Biochemist: The target is the protein component of ribonuclease P from Bacillota: MTFIKGLRLNKEFAEVYNKGGSVVNRFLVLYYLPKDQEYTRVGFSVGKKFGNAVKRNRMKRILREICRLHMKQINKGFNCIIIARPRGAGENYQTIEKSFLKLADKARLLRKEMLDCEIPSDSGDPVLS

The starting nanobody is: QVQLVESGGGLVQAGGSLRLSCAASGYTDDIAVMGWFRQAPGKEREGVAAMFILADTTLYADSVKGRFTISRDKGKNTVYLQMDSLKPEDTATYYCAAEAITDDFRLEIHWGQGTQVTVSS

Folding the sequences together gives this model.
């Protein structure tokens, strides 16, 4: 079982920003860095520009739950930072979830097996080639 | 378009202090990061300090920790670099940089023209 671990050290944040890639959409910014490790670490940040403490803590809970529920879809071997843009304040869980999944796909963090389904063969041909 | 204007560079003796400022103008609501880089002649440009505007996080190069402080005016898109206990090896051209989110959801880096800092022994 793969557990997503939070980024806690300032040095790890700097490494992801300086050496990693980035993608952004309407509600989120995602920084990501490939690592030779058997897990993915995810840090969440919701700054004061986002809103008051209640709004910030709600968004943090939403992002943590999204990552927890989708951790099997997330590739191992990354350190990631997810930043909530202020324009996401007031958005519901489902909207932020769609935003996260689209952004993770754009960064190629999602497992290919979720995108590559077996194509059913015709009744007389069980092998596609 | 984001435009960056640096000021505050100059000549100072070792052990002295300087304060750099960088004012951002234009489309500044989508600035995600502001920071300082430096480049000495014959060397690669290196990051000095950064402030993640959306994340309330600051980062420093190991060579300047404890001597340099990045800060920001509340409500303005102006960042400062307070440089204390300056050493001759801090001599470089200092560049302000801003990473901004474009309308088509890309991150673009914008650079100032640079300001010279010279630290004499």
């Amino acid at each position: 079982m793969t557990f997503i671990k939070g980024l806690r050290l300032n040095k790890e944040f700097a490494e992801v920003y300086n050496k990693g890639g980035s993608v952004v959409n309407r509600f989120l910014v995602l920084y990501y860095l490939p690592k030779d490790q058997e897990y993915t670490r995810v840090g969440f940040s919701v700054g004061k520009k986002f809103g008051n403490a209640v709004k910030r803590n709600r968004m943090k809970r939403i992002l943590r739950e999204i990552c927890r529920l989708h951790m099997k879809q997330i590739n191992k071997g990354f350190n990631c930072i997810i930043i909530a843009r202020p324009r996401g304040a007031g958005e519901n869980y489902q909207t932020i979830e769609k935003s996260f999944l689209k952004l993770a796909d754009k960064a190629r963090l999602l497992r290919k097996e979720m995108l590559d389904c077996e194509i059913p063969s015709d009744s007389g041909d069980p092998v596609l080639s | 378009q984001v435009q960056l204007v640096e000021s505050g560079g100059g000549l100072v003796q070792a052990g002295g202090s300087l304060r750099l400022s960088c004012a951002a103008s234009g489309y500044t609501d989508d600035i995600a990061v502001m920071g300082w880089f430096r480049q000495a002649p014959g060397k690669e440009r290196e990051g000095v300090a950064a402030m993640f505007i959306l994340a309330d996080t600051t980062l420093y190069a190991d060579s300047v920790k404890g001597r340099f402080t990045i800060s920001r005016d509340k409500g303005k898109n102006t960042v400062y670099l307070q440089m204390d206990s300056l050493k001759p090896e801090d001599t470089a051209t200092y560049y302000c940089a801003a990473e901004a989110i474009t309308d088509d959801f890309r991150l673009e880096i914008h650079w100032g023209q640079g300001t010279q800092v010279t630290v004499s022994s």

Every structure and binding outcome here comes from prediction rather than measurement.

Numbering each chain sequentially, what happens in the first trial, with the nanobody swaps Leu59→Ile and Ile101→Phe?

Structural biologist: Predicted affinity decreases sharply. In the starting design, Leu59 in CDR2 lies against the target's helical Asn10, Phe13 and Ala14, while Ile101 in CDR3 meets target Val24 and Arg85. The variant has no reliable pose. A phenyl ring may crowd the site at 101, but the swaps come together, so neither can be singled out.

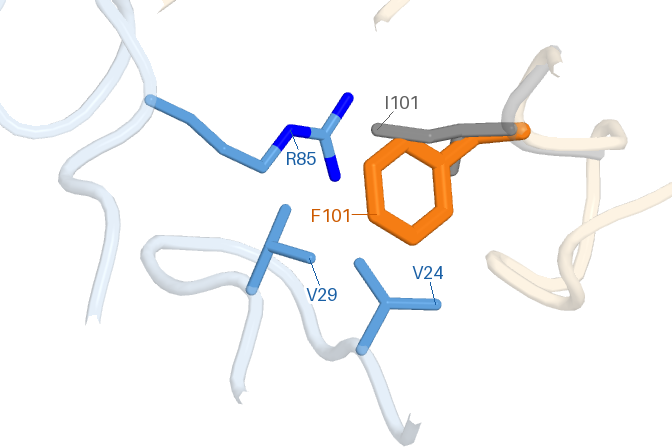
Ile101→Phe, overlaid on the earlier pose near target Val24, Val29 and Arg85, with the old side chain gray, the new one orange and target residues blue. Dashes in these pictures mark polar contacts in a single prediction; the text goes by what most predictions agree on, which may be fewer bonds.

Biochemist: What about Thr57→Ile in CDR2?

Structural biologist: Predicted affinity is essentially unchanged, so the starting design remains the incumbent. Isoleucine, branched like threonine but lacking its hydroxyl, rests on the same target residue, Phe13. The nanobody's Glu99 gains a hydrogen bond to target Tyr17, without evident benefit.

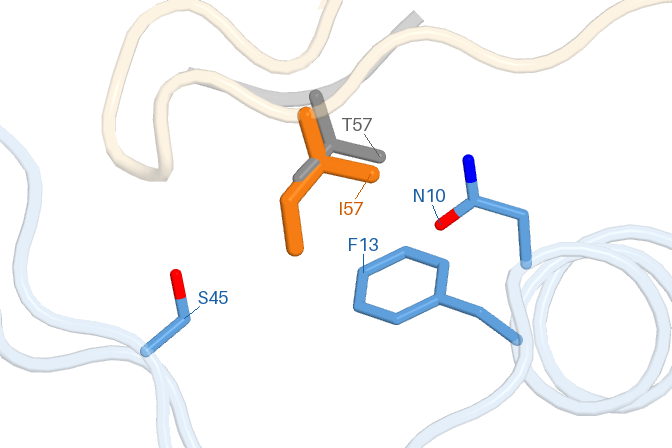
Thr57→Ile beside target Asn10, Phe13 and Ser45.

Biochemist: And Phe52→Tyr with Asp56→Gly, both in CDR2?

Structural biologist: That pair is expected to hurt badly. Phe52 sits among target Phe13, Tyr17 and Tyr31, while Asp56 touches target Gly47 and Lys48 and hydrogen-bonds to the lysine's backbone. No dependable complex emerges afterward. The added hydroxyl may not fit the aromatic cluster, or glycine may remove an anchor and loosen the loop.

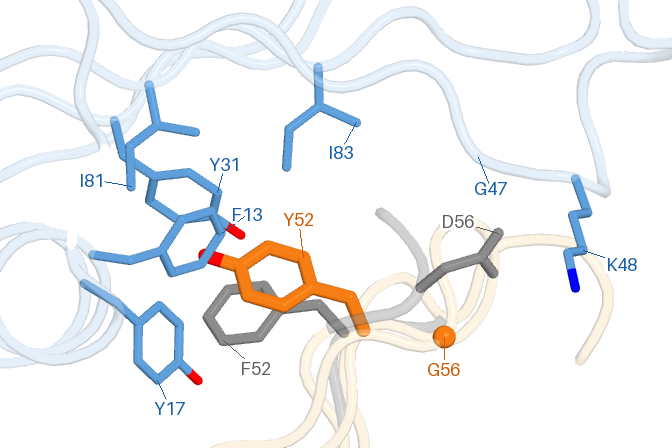
Phe52→Tyr and Asp56→Gly, overlaid on the earlier pose near target Phe13, Tyr17, Tyr31, Gly47 and Lys48.

Biochemist: How does Phe52→Ile fare with Leu59→Ile?

Structural biologist: Predicted binding stays about level, and the incumbent stands. Ile52 keeps target Phe13 and Tyr17 but loses Tyr31. Ile59 holds target Ala14 and trades Asn10 and Phe13 for Tyr17, while the nanobody's Glu99 switches its hydrogen bond from Tyr31 to Tyr17. Since Ile59 is tolerated here, Phe101 becomes the likelier cause of the first trial's loss.

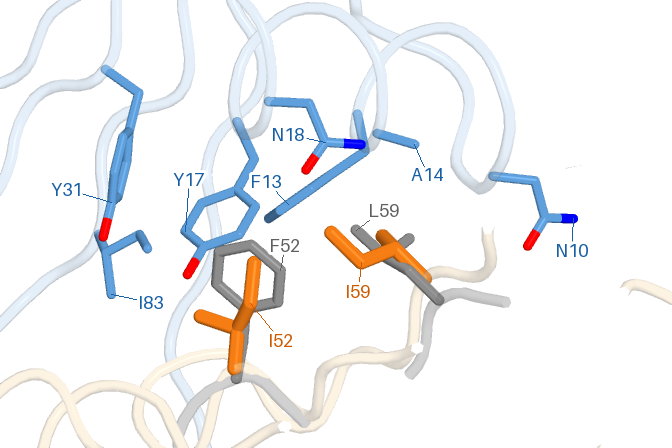
Phe52→Ile and Leu59→Ile among target Phe13, Ala14, Tyr17 and Tyr31.

Biochemist: What comes of Asp56→Tyr plus Ile101→Leu?

Structural biologist: They are predicted to weaken binding greatly, and the variant cannot be placed with confidence. Tyrosine replaces a small acid beside target Lys48 with a bulky neutral ring. Leucine stays hydrophobic but presents different branching to target Val24 and Arg85. Either could be responsible.

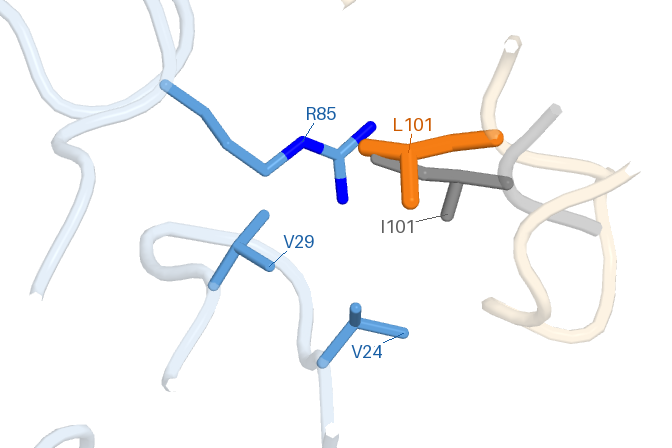
Ile101→Leu near target Val24, Val29 and Arg85.

Biochemist: What do Ile53→Leu and Leu54→Ala do in CDR2?

Structural biologist: Predicted affinity decreases steeply. Ile53 only grazes target Lys49, whereas Leu54 leans on target Pro86 and forms a backbone-to-backbone hydrogen bond with Gly47. The variant's pose is uncertain. Alanine could still make that bond, so lost hydrophobic packing is a plausible cause, though Leu53 might also disturb the loop.

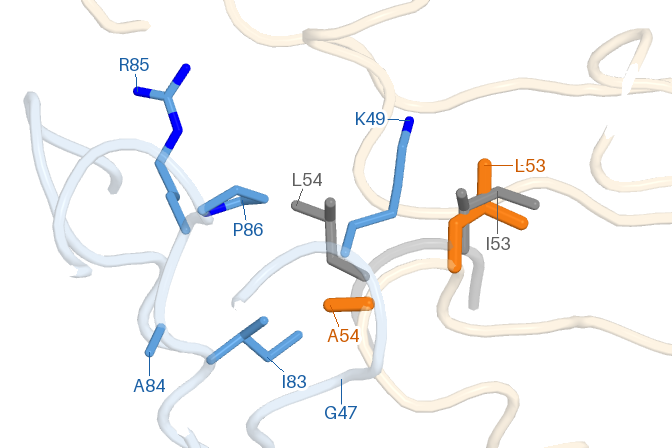
Ile53→Leu and Leu54→Ala near target Gly47, Lys49 and Pro86.

Biochemist: And Phe52→His with Leu54→Phe?

Structural biologist: These are predicted to improve binding, and this design becomes the incumbent. His52 gives up target Phe13, keeps Tyr17 and Tyr31, adds Ile83 and hydrogen-bonds to Tyr31, as a ring with polar nitrogens can. Phe54 retains target Pro86 and the Gly47 backbone bond, and its broader side chain also reaches Val29 and Arg85. These gains appear to outweigh the contacts lost between nanobody and target: Val33 with Tyr17, Leu59 with Phe13, and Glu99 with Tyr31. The swaps share the credit.

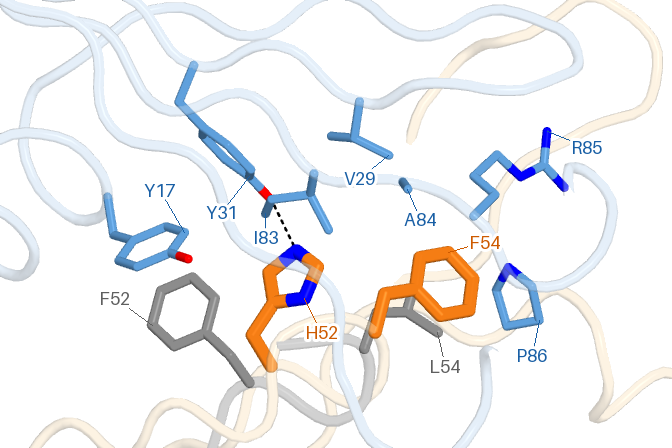
Phe52→His and Leu54→Phe among target Tyr17, Val29, Tyr31, Ile83, Arg85 and Pro86.

Biochemist: On that incumbent, what about Leu59→Tyr and Arg106→Tyr?

Structural biologist: They are predicted to impair binding severely, leaving no trustworthy pose. Leu59 now lies against target Ala14 and Tyr17, where tyrosine may be too large. The nanobody's Arg106 in CDR3 merely brushes target Val24, but replacing it could reshape that loop.

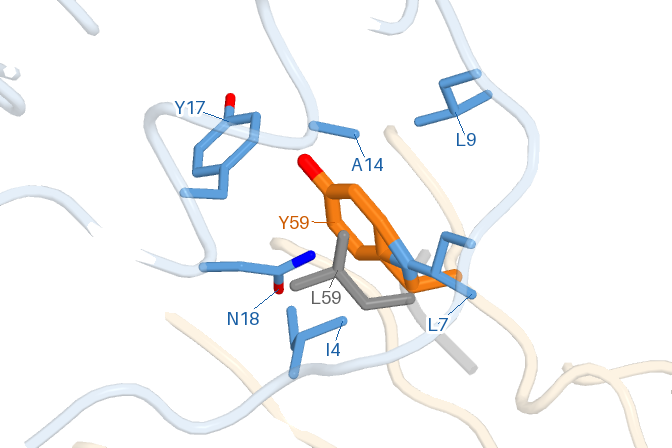
Leu59→Tyr near target Ala14, Tyr17 and Asn18.

Biochemist: How about Asp29→Thr in CDR1 with Ile101→His?

Structural biologist: Predicted affinity decreases dramatically, with no convincing placement. Asp29 hardly contacts target Lys49, though threonine removes a negative charge near a basic surface. Histidine brings a polar ring to where Ile101 meets target Val24 and Arg85. Every replacement at 101 so far accompanies a large loss, although always with a partner swap.

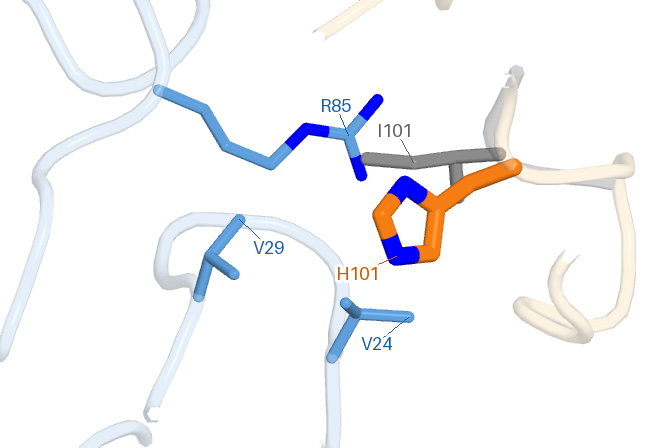
Ile101→His, overlaid on the earlier pose near target Val24, Val29 and Arg85.

Biochemist: What does Thr57→Ile do on the current incumbent?

Structural biologist: Here it is expected to help, and it is carried forward. The pose shifts: Thr57 touches target Tyr17, whereas Ile57 settles on Phe13. Tyr17 loses the nanobody's His52 but gains packing from Val33 and a hydrogen bond from Glu99. The same swap is neutral in the starting design, so perhaps a hydrophobic partner for target Phe13 matters more once Phe52 is gone.

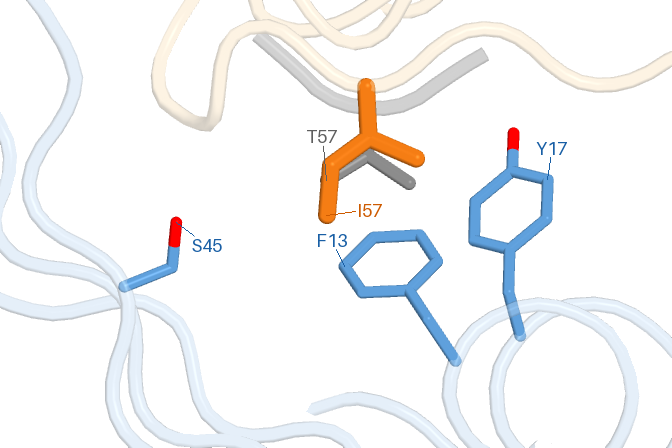
Thr57→Ile beside target Phe13, Tyr17 and Ser45.

Biochemist: And Asp56→Glu?

Structural biologist: It is predicted to weaken binding, so Asp56 stays. Glutamate keeps the charge, the packing on target Gly47 and Lys48, and the hydrogen bond to the lysine's backbone. The contacts therefore don't explain the loss; the longer, more flexible side chain may simply cost more to hold in place.

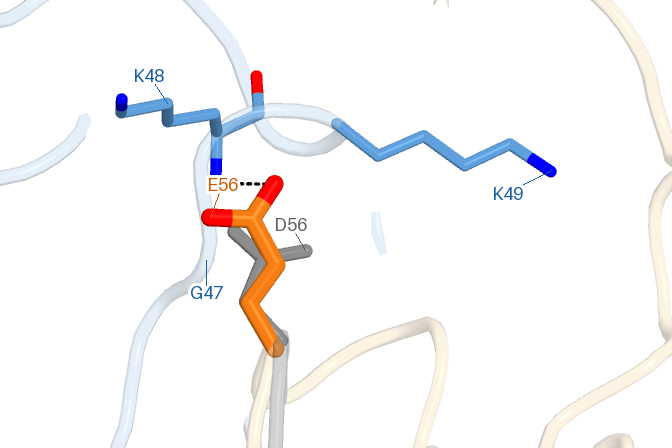
Asp56→Glu beside target Gly47, Lys48 and Lys49.

Biochemist: What follows from Phe54→His with Asp56→Lys?

Structural biologist: They are expected to hurt a great deal, and the complex has no well-defined pose. Histidine offers a smaller, more polar ring to target Val29, Arg85 and Pro86. Lysine puts positive charge near target Lys48 and cannot accept the hydrogen bond that aspartate does. Both are plausible costs.

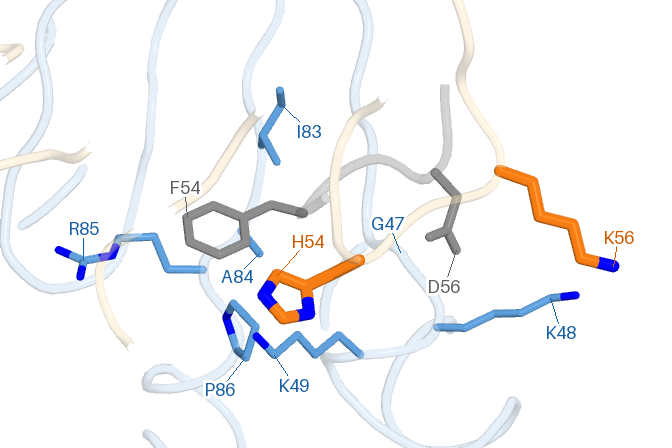
Phe54→His and Asp56→Lys, overlaid on the earlier pose near target Gly47, Lys48, Arg85 and Pro86.

Biochemist: What about Asp30→Gly in CDR1 and Ala50→Met in CDR2?

Structural biologist: Predicted affinity increases, giving a new incumbent. Asp30 forms salt bridges with target Arg85 and Arg87. Gly30 scarcely reaches Arg85, but the nanobody's Asp29 takes those bridges over, perhaps helped by glycine's flexibility. Ala50 has no stable contact, while the longer methionine reaches target Tyr17. In exchange, the nanobody's Ala55 loses its backbone hydrogen bond to target Ser45, Asp56 its packing on Lys48, and Leu59 its packing on Tyr17. The gain belongs to the pair.

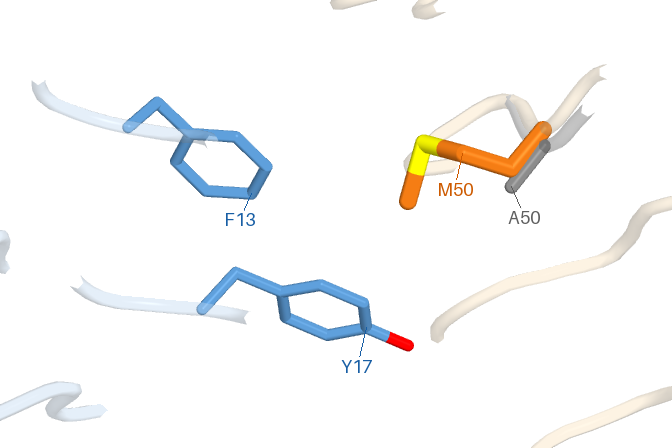
Ala50→Met near target Phe13 and Tyr17.

Biochemist: How do Ile57→Ala and, in CDR3, Glu99→Arg fare?

Structural biologist: They are predicted to impair binding, and neither is kept. The pose moves, with Ala57 touching target Tyr17 instead of Phe13, and Arg99 finding no lasting partner in place of glutamate's bond to Tyr17. The nanobody's Val33 and Met50 leave Tyr17, and His52 leaves Phe13. His52 and Leu59 pick up Tyr17, and Ala55 regains its bond to target Ser45, but that apparently does not compensate.

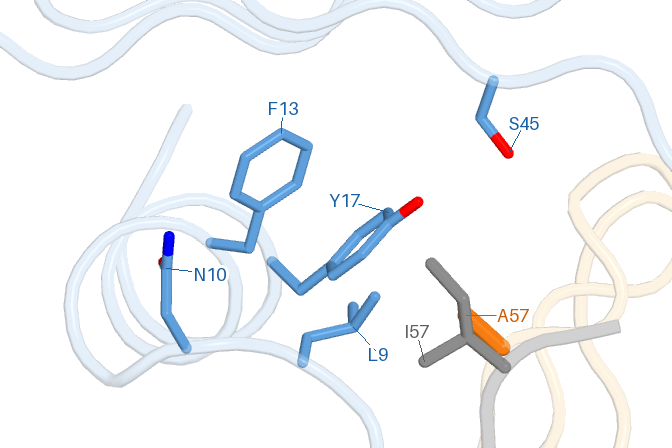
Ile57→Ala near target Asn10, Phe13, Tyr17 and Ser45.

Biochemist: And Ile53→Phe with Phe105→Pro?

Structural biologist: Predicted affinity decreases drastically, and no credible pose remains. Ile53 only skims target Lys49, but Phe105 in CDR3 covers target Val24, Asn25 and Arg26 and hydrogen-bonds through its backbone to target Lys106. Proline removes the aromatic surface and constrains the backbone, making it the likelier cause, though Phe53 may contribute.

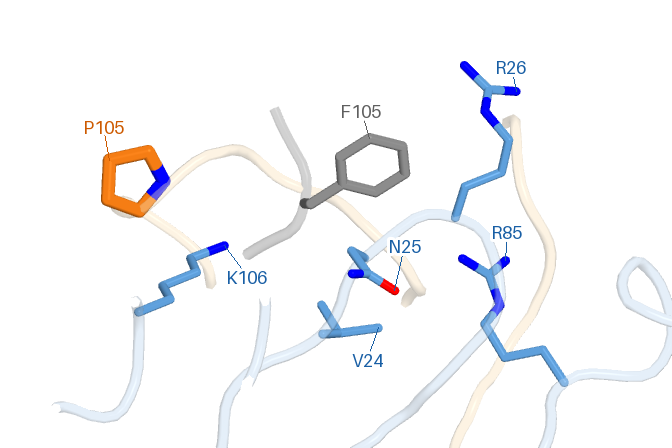
Phe105→Pro, overlaid on the earlier pose near target Val24, Asn25, Arg26 and Lys106.

Biochemist: What does Glu99→Leu do?

Structural biologist: It is predicted to weaken binding substantially. Leucine's side chain cannot hydrogen-bond to target Tyr17 and makes no persistent contact. The nanobody's Asp29 also loses its salt bridges to target Arg85 and Arg87, and His52 comes away from Phe13. Together with the arginine variant, this suggests that Glu99 helps set the whole pose.

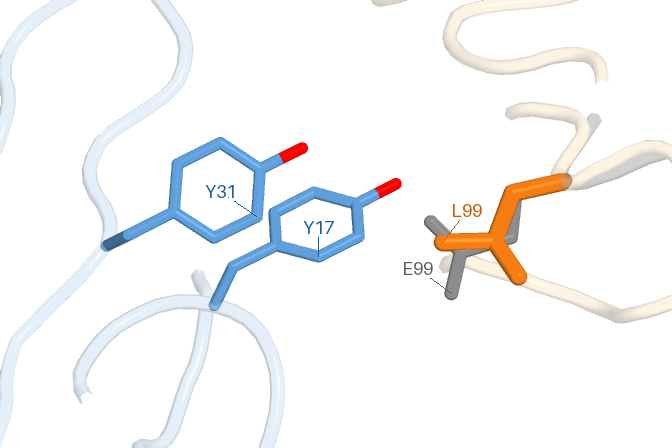
Glu99→Leu near target Tyr17 and Tyr31.

Biochemist: Which design is best overall, and what does this target want?

Structural biologist: The best carries Asp30→Gly, Ala50→Met, Phe52→His, Leu54→Phe and Thr57→Ile. It is predicted to bind far more strongly than the start, with a confidently modelled interface: QVQLVESGGGLVQAGGSLRLSCAASGYTDGIAVMGWFRQAPGKEREGVAMMHIFADITLYADSVKGRFTISRDKGKNTVYLQMDSLKPEDTATYYCAAEAITDDFRLEIHWGQGTQVTVSS

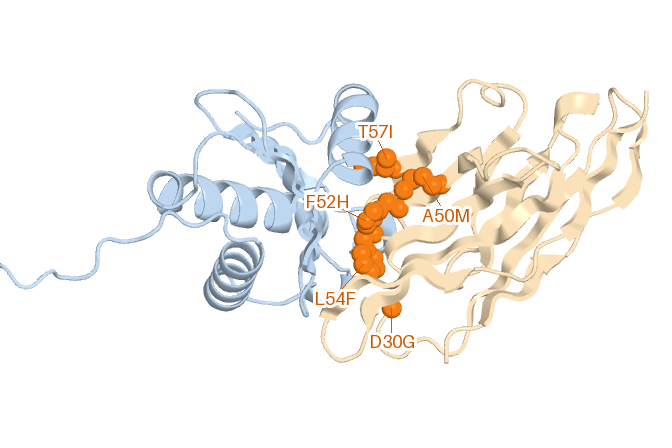
The final complex, with the target pale blue, the nanobody pale orange and side chains that differ from the start as orange spheres.

Structural biologist: The predictions favor hydrophobic cover for the target's Phe13, Ala14 and Tyr17 helix, supplied by the nanobody's Val33, Met50, Ile57 and Leu59. His52 suits the neighboring strands, packing on target Ile83 and hydrogen-bonding to Tyr31. Position 54 favors a large nonpolar side chain against target Val29, Arg85 and Pro86, with its backbone bonded to Gly47. In CDR3, Ile101 and Phe105 provide nonpolar packing around target Val24.

They also favor well-placed acids: one in CDR1 for target Arg85 and Arg87, the short Asp56 for the Lys48 backbone, and Glu99 for the Tyr17 hydroxyl.

The clearest things to avoid are lengthening Asp56 and putting leucine at 99, since each alone lowers predicted affinity. On weaker evidence from paired swaps, the predictions also disfavor positive charge at 56 or 99, a small or polar residue at 54, tyrosine at 52 or 59, proline at 105, and replacing Ile53 or Ile101.